# Mutating a Nanobody Against an Hpt Domain

A tyrosine set among glycines offers a large aromatic ring in a stretch almost bare of side chains. It belongs to our target, an Hpt domain-containing protein from Spirochaetia.

Target sequence: MVPRALPSSSSMKVEISKDLEDLIPGYLDGIRKTVNDYKDFLSRDDWENLRVHGHRMKGSGGGYGFHFLTEKGKQIEDAAKEKDGDSIKAAITELDEYLGTLEIEFVDSEDW

Starting nanobody: QVQLVESGGGVVQPGRSLRLSCAASGFTFGVSISGWYRQAPGKQRELVASIFDGDDLPYYADSVKGRFTISRDNSKNTMYLQMNSLKPEDTAVYYCAKFVLSRPRNVKAVWGQGTQVTVSS

Here is the predicted structure of the unmutated complex.
Amino acid sequence: MVPRALPSSSSMKVEISKDLEDLIPGYLDGIRKTVNDYKDFLSRDDWENLRVHGHRMKGSGGGYGFHFLTEKGKQIEDAAKEKDGDSIKAAITELDEYLGTLEIEFVDSEDW
Amino acid sequence: QVQLVESGGGVVQPGRSLRLSCAASGFTFGVSISGWYRQAPGKQRELVASIFDGDDLPYYADSVKGRFTISRDNSKNTMYLQMNSLKPEDTAVYYCAKFVLSRPRNVKAVWGQGTQVTVSS
């Protein structure tokens, strides 16, 4: 069986500024909870909460440097507006895989 | 450039409340993440709470969940930490920090000078 998804914007390794190192475990714990919440919202056709939490993931992902989270947050937000449950289910599956295989390298920040 | 000044620390009895303030002066361009850290004598500094400026998504350390609340008042450029049900274990110097994110991996960290919180009977 060939893997069903080929992540186009994700990688095994994500580089994050050392200045954010203390924040990352808490952020990722929150993201894992959010992904579980997506499953619950989808099971209840709660399109508004899917939209709201997708929007939040899109914004915070970029801020912390997790561009894959931005991409999936946008996908979930847009799919919720269209009530496209299949697209949301696919995003949830990809999020679970990403979080299970994520490797973070903390690097020095560049000056402005 | 931005500067941070904490206030609101003090000595209180267990079970009481304090509210810390972190006033920011100056301005920045870009998105920021704000946080409260604490350092008890002989221990490493630890993150207590943080909030993403663009999405208002708070995080709390397990030791303070349900007791502490982080918030912001953008009109005053001030961040707060409401500390309820204080315990002796909360005794520490509390620092606020702001992490300004300009673009990919460009992070500037700004720290306050700290405010002492002492919880004792």
């Amino acid at each position: 069986m060939v893997p069903r998804a080929l992540p186009s914007s994700s990688s095994m390794k994500v580089e994050i500024s050392k200045d954010l190192e203390d924040l990352i475990p808490g952020y990722l714990d929150g993201i894992r909870k959010t992904v579980n919440d997506y499953k619950d919202f989808l099971s209840r056709d709660d399109w508004e909460n899917l939209r709201v939490h997708g929007h939040r993931m899109k914004g915070s992902g970029g801020g912390y440097g997790f561009h894959f989270l931005t991409e999936k947050g946008k996908q979930i937000e847009d799919a919720a507006k269209e009530k496209d449950g299949d697209s949301i289910k696919a995003a949830i599956t990809e999020l679970d895989e990403y979080l299970g295989t994520l490797e973070i390298e903390f690097v020095d920040s560049e000056d402005w | 450039q931005v500067q941070l000044v904490e206030s609101g620390g003090g000595v209180v009895q267990p079970g009481r409340s304090l509210r810390l303030s972190c006033a920011a002066s100056g301005f920045t361009f870009g998105v920021s993440i704000s946080g409260w850290y604490r350092q008890a004598p002989g221990k490493q500094r630890e993150l207590v709470a943080s909030i993403f400026d663009g999405d208002d998504l708070p995080y709390y350390a397990d030791s303070v969940k349900g007791r502490f609340t982080i918030s912001r008042d953008n009109s005053k450029n001030t961040m707060y930490l409401q500390m309820n049900s204080l315990k002796p274990e909360d005794t520490a110097v509390y620092y606020c920090a702001k992490f300004v994110l300009s673009r990919p991996r460009n992070v500037k960290a700004v720290w306050g000078q700290g405010t002492q919180v002492t919880v004792s009977s």

Residues are numbered sequentially along each chain, without an antibody numbering scheme. All structures and binding outcomes here are computational estimates, and none has been measured. Each variant is made from the working design, the best binder predicted so far.

## 1. S102R

The starting binder has no reliably modelled position on the target, so S102 in CDR3 has no assignable partner. When S102R is introduced, predicted binding is weakened. The variant cannot be placed either, leaving the loss unexplained.

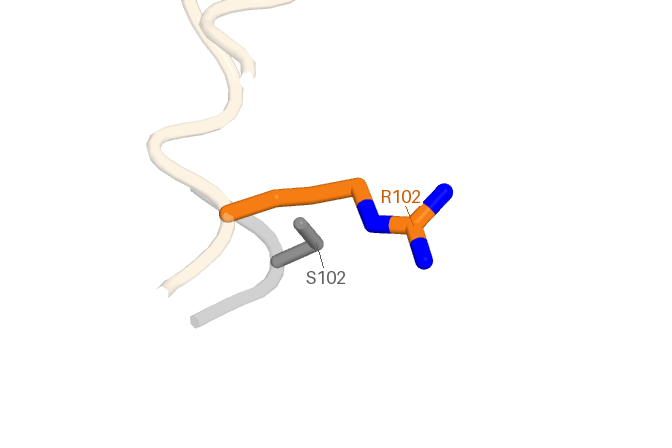
S102R is shown with the old side chain in gray and the new in orange, while target residues, otherwise blue, are too distant to appear. Dashes in these pictures mark polar contacts in a single prediction; only those that persist from model to model count as bonds in the text.

## 2. G30R

G30R replaces a flexible CDR1 glycine, also without known contacts, with a long cation. Given this mutation, the binder is expected to bind the target worse. No dependable interface emerges to suggest why.

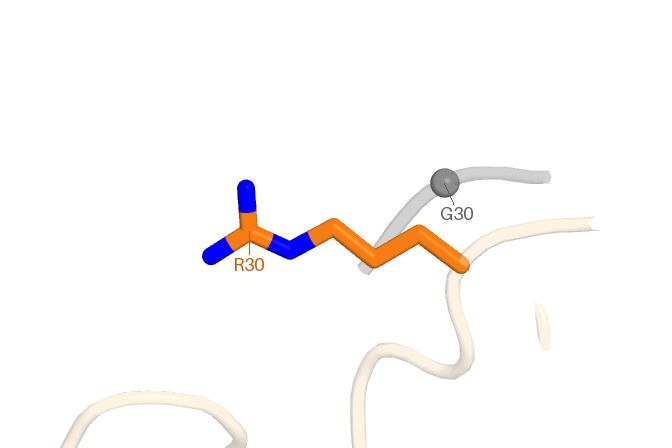
G30R is shown with no target residue near enough to draw.

## 3. F52Y+K108R

F52Y+K108R makes conservative changes in CDR2 and CDR3, where neither old residue has a defined partner. The pair leaves predicted affinity about as it is. The binder's placement remains uncertain, and the starting sequence stays the working design.

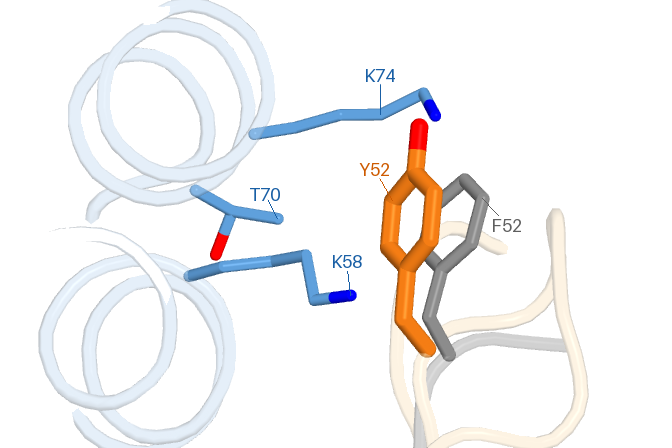
F52Y is shown with target K58, T70 and K74.

## 4. L57Q+S102W

L57Q+S102W puts an amide in CDR2 and a bulky ring in CDR3, again at positions with no established contacts. Carrying both, the binder is expected to bind worse than the working design. Without a credible complex, neither mutation can be singled out.

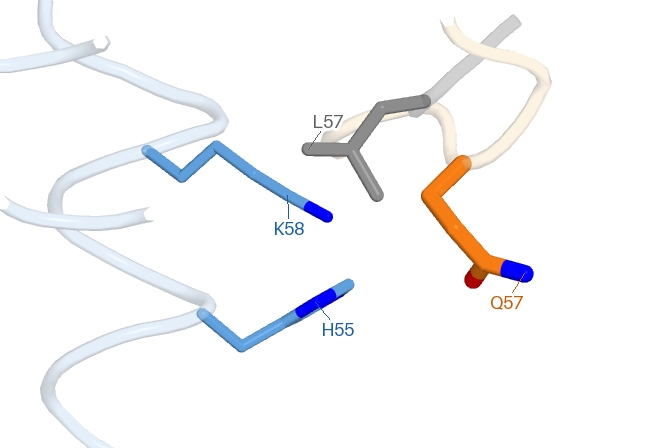
L57Q is shown with target H55 and K58.

## 5. L57Y+Y59N

L57Y+Y59N adds one tyrosine to CDR2 and removes another, replacing residues whose partners are unknown. Relative to the working design, the pair makes a far better predicted binder and is carried forward.

A well-defined complex now appears. Binder Y57 lies against target G30 and K33 and hydrogen-bonds to D37, while binder N59 rests on target G26 and hydrogen-bonds to its backbone. Glycines leave this helix face open, plausibly letting a ring and a small amide approach closely. This variant cannot separate their contributions.

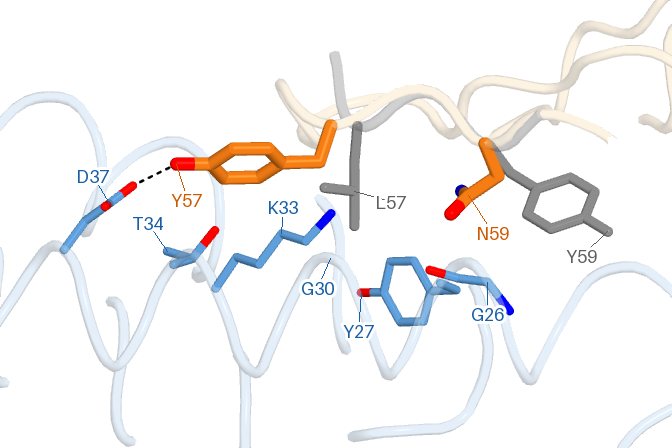
L57Y+Y59N is shown with target G26, Y27, G30, K33, T34 and D37.

## 6. N59S+P104S+V107N

Binder N59 engages target G26. In CDR3, P104 touches target Y64 and G65 and shares a backbone hydrogen bond with S17, while binder V107 meets target S17 and L20. When N59S+P104S+V107N is introduced, predicted binding is greatly weakened.

The complex is no longer reliably modelled. A shortened reach at 59, a looser loop at 104 or a polar amide beside target L20 could each contribute.

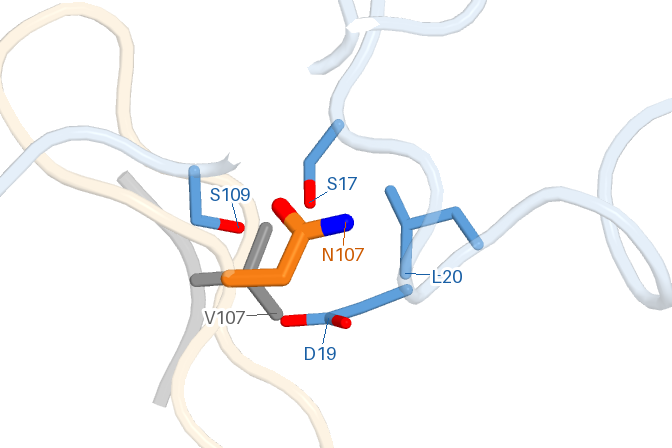
V107N is overlaid on the earlier complex with target S17, D19, L20 and S109.

## 7. D55S+S102R+P104A

Binder D55 only grazes target Y27, G30 and T34, binder S102 has no stable partner, and binder P104 sits against target Y64 and G65. Given D55S+S102R+P104A, the binder is predicted to bind better, and this becomes the working design.

R102 now lies against target W112, S55 makes no lasting contact, and A104 only brushes the surface, without the backbone bond to target S17. Binder R105 loses its packing against target E15. Arginine pairs well with aromatic rings, so S102R, unfavorable in variant 1, may help once the binder is seated near that tryptophan. Its share of the gain is not isolated.

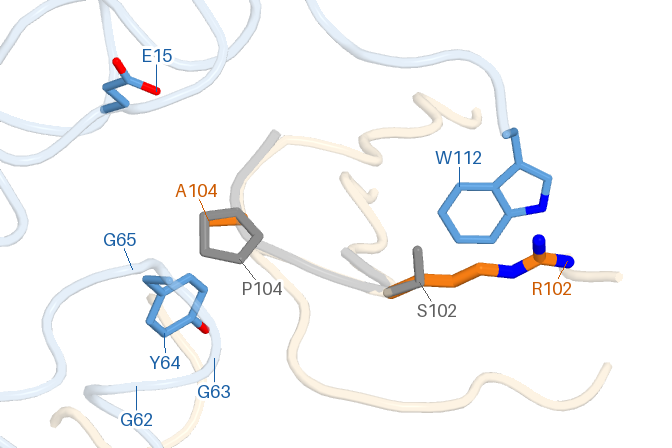
P104A and S102R are shown with target E15, G62, G63, Y64, G65 and W112.

## 8. F52I

Binder F52 nestles among target L23, Y27 and Y64. F52I, which trades its ring for a branched chain, sharply weakens predicted affinity.

I52 contacts target S60 and Y64 but leaves L23 and Y27. Binder V31 and S32 also lose their interactions with target Y64, and gains elsewhere do not compensate. The ring probably helps seat the neighboring CDR1.

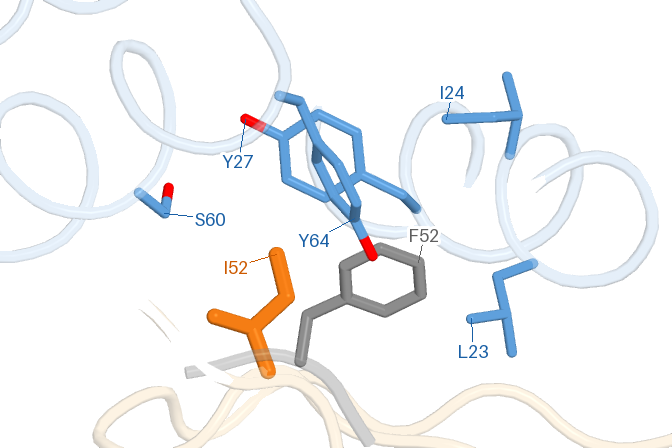
F52I is shown with target L23, I24, Y27, S60 and Y64.

## 9. F52V

F52V places a still smaller side chain in the same cluster of target L23, Y27 and Y64. Carrying it, the binder is predicted to bind far worse than the working design.

V52 reaches the target tyrosines but not L23, and binder D53 loses its backbone hydrogen bond to target Y64. Hydrophobicity without the ring's reach appears insufficient.

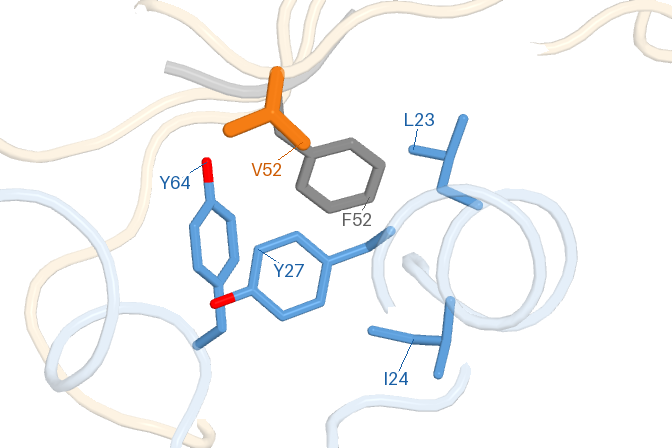
F52V is shown with target L23, I24, Y27 and Y64.

## 10. F52T+F99L

F52T+F99L removes both that ring and the ring of CDR3 residue F99, which covers target L20 and L23. Relative to the working design, the pair makes a far poorer predicted binder.

No trustworthy placement survives. Both rings bordered target L23, so their removal may empty the hydrophobic center of the interface.

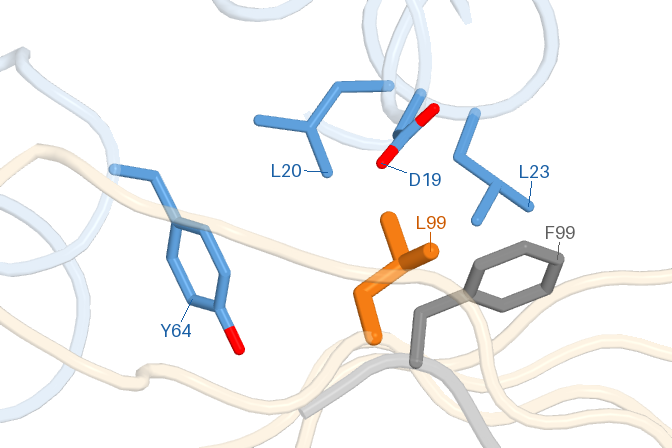
F99L is shown with target D19, L20, L23 and Y64.

## 11. D53S+F99R

Binder D53 makes a backbone hydrogen bond to target Y64, and binder F99 covers target L20 and L23. When D53S+F99R is introduced, computed binding is greatly weakened.

R99 still touches the leucines, adding a salt bridge to target D22 and a hydrogen bond to the D19 backbone. However, S53 disengages, and binder V31, S32 and I33 all lose interactions. The new polar bonds may not repay the loosening of CDR1 or the cost of a charge beside leucines, though either mutation could be responsible.

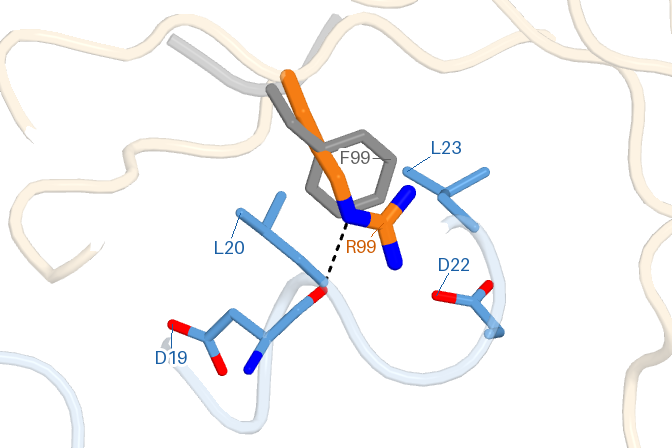
F99R is shown with target D19, L20, D22 and L23.

## 12. V31S

Binder V31 in CDR1 fits against target S60, G63 and Y64. Given V31S, the binder is expected to bind much worse.

Serine merely skims target Y64. Binder S32 and D53 lose their backbone bonds to that tyrosine, and binder F52 parts from target L23. Valine's methyl groups seem to fill a shallow surface and steady both loops.

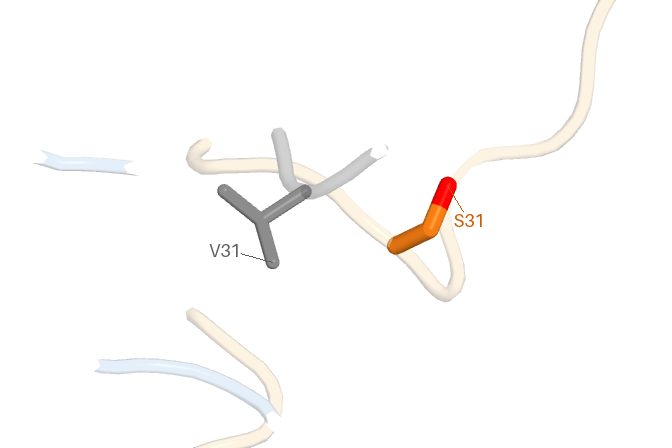
V31S is shown with no target residue near enough to draw.

## 13. Y57L

Binder Y57 stretches along target G30, K33 and D37, hydrogen-bonding to the last. Restoring the original leucine with Y57L greatly weakens predicted affinity.

L57 retains only target G30, and binder D56 loses a hydrogen bond to target H53, although CDR3 gains contacts. This reversion supports a role for Y57 in variant 5, probably because leucine lacks both its reach and its hydroxyl.

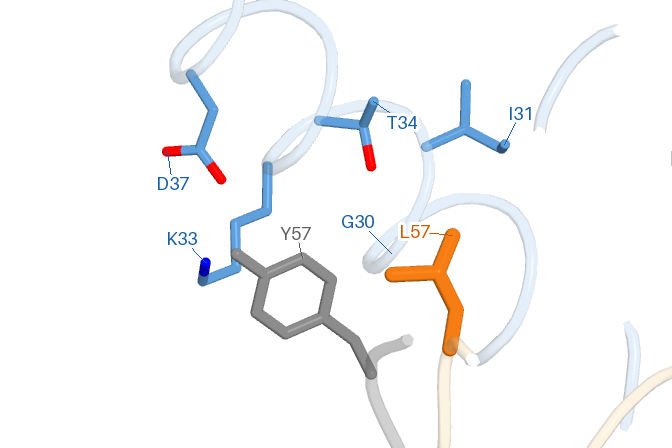
Y57L is shown with target G30, I31, K33, T34 and D37.

## 14. F52Y

F52Y adds a hydroxyl to the ring lying among target L23, Y27 and Y64. Carrying it, the binder is predicted to bind better, and the mutation joins the working design.

Y52 contacts target L23, G26 and Y27 and hydrogen-bonds to the L23 backbone, while binder R105 regains its packing against target E15. The likely benefit is a polar anchor added to an intact ring. The same mutation brought no predicted gain alongside K108R in variant 3, perhaps because that binder had no settled interface.

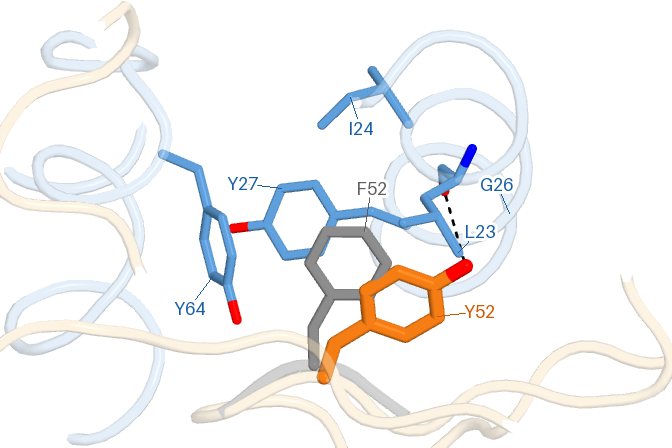
F52Y is shown with target L23, I24, G26, Y27 and Y64.

## 15. V31T+Y52T

Binder V31 meets target S60, G63 and Y64, while binder Y52 spans target L23, G26 and Y27. Relative to the working design, V31T+Y52T makes a much poorer predicted binder.

T31 keeps only target Y64, T52 keeps only target Y27, and binder D53 loses its backbone bond. The effects are not separated, but they echo the earlier costs of polarity at 31 and ring removal at 52.

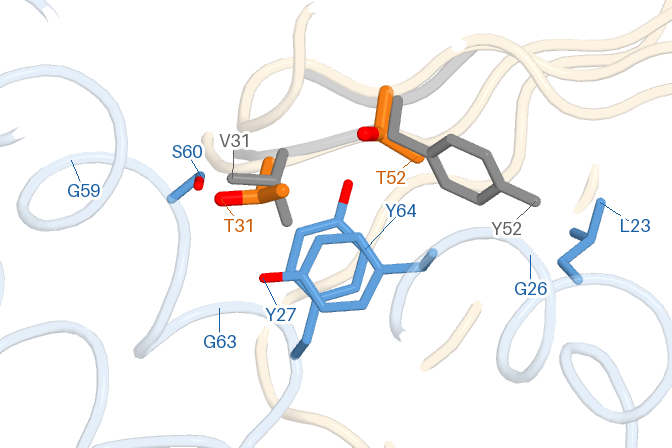
V31T+Y52T is shown with target L23, G26, Y27, S60, G63 and Y64.

## 16. D53F+Y57R+V107I

Binder D53 bonds through its backbone to target Y64, binder Y57 lies along target G30, K33 and D37, and binder V107 touches target S17 and L20. When D53F+Y57R+V107I is introduced, predicted binding is greatly weakened.

F53 and I107 preserve their predecessors' contacts. R57 forms a salt bridge with target D37, but leaves G30 and brings its positive charge near K33. Binder R105 and N106 also lose contacts with the target's tail. Repulsion and lost ring packing are plausible causes, although the other mutations may contribute.

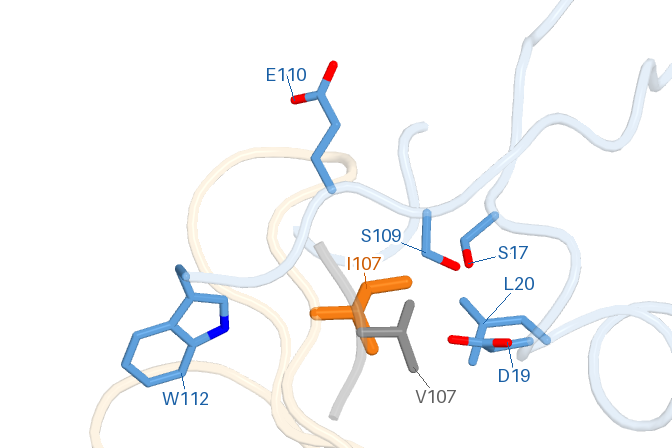
V107I is shown with target S17, D19, L20, S109, E110 and W112.

## What the target asks of a binder

The best design is variant 14, which carries F52Y+D55S+L57Y+Y59N+S102R+P104A. Its interface is confidently modelled, and it is predicted to bind far better than the starting nanobody.

Final sequence: QVQLVESGGGVVQPGRSLRLSCAASGFTFGVSISGWYRQAPGKQRELVASIYDGSDYPNYADSVKGRFTISRDNSKNTMYLQMNSLKPEDTAVYYCAKFVLRRARNVKAVWGQGTQVTVSS

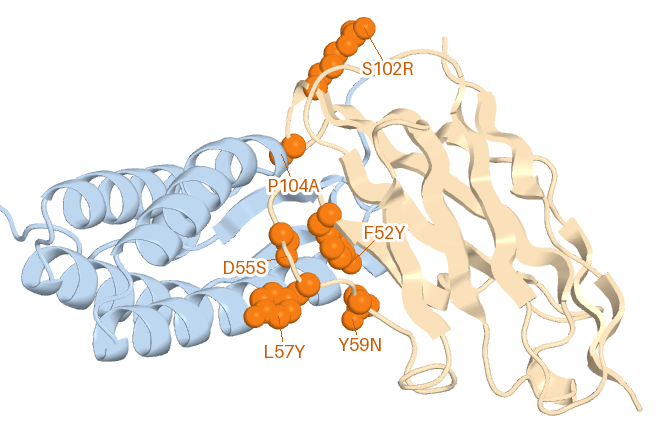
The final complex shows the target in pale blue and the binder in pale orange, with side chains changed from the start as orange spheres.

The predictions favor tyrosines at binder positions 52 and 57, each combining ring packing with a hydrogen bond, to the target L23 backbone and to D37 respectively. They also favor a small nonpolar side chain at 31, where valine meets target Y64 and appears to support the backbone bonds from binder S32 and D53.

Other preferences are less certain because those positions change only in combination once the binder is seated. The favored design keeps hydrophobic F99 and V107 against target L20, and a compact N59 against target G26. Its R102 lies against target W112, while its R105, never mutated, forms salt bridges with target E15 and E110.

The predictions disfavor removing the ring at 52 or 57 and making 31 polar. They also suggest caution in trading a well-fitted ring for arginine: variants that gain a salt bridge this way, at 57 or 99, are still expected to bind far worse.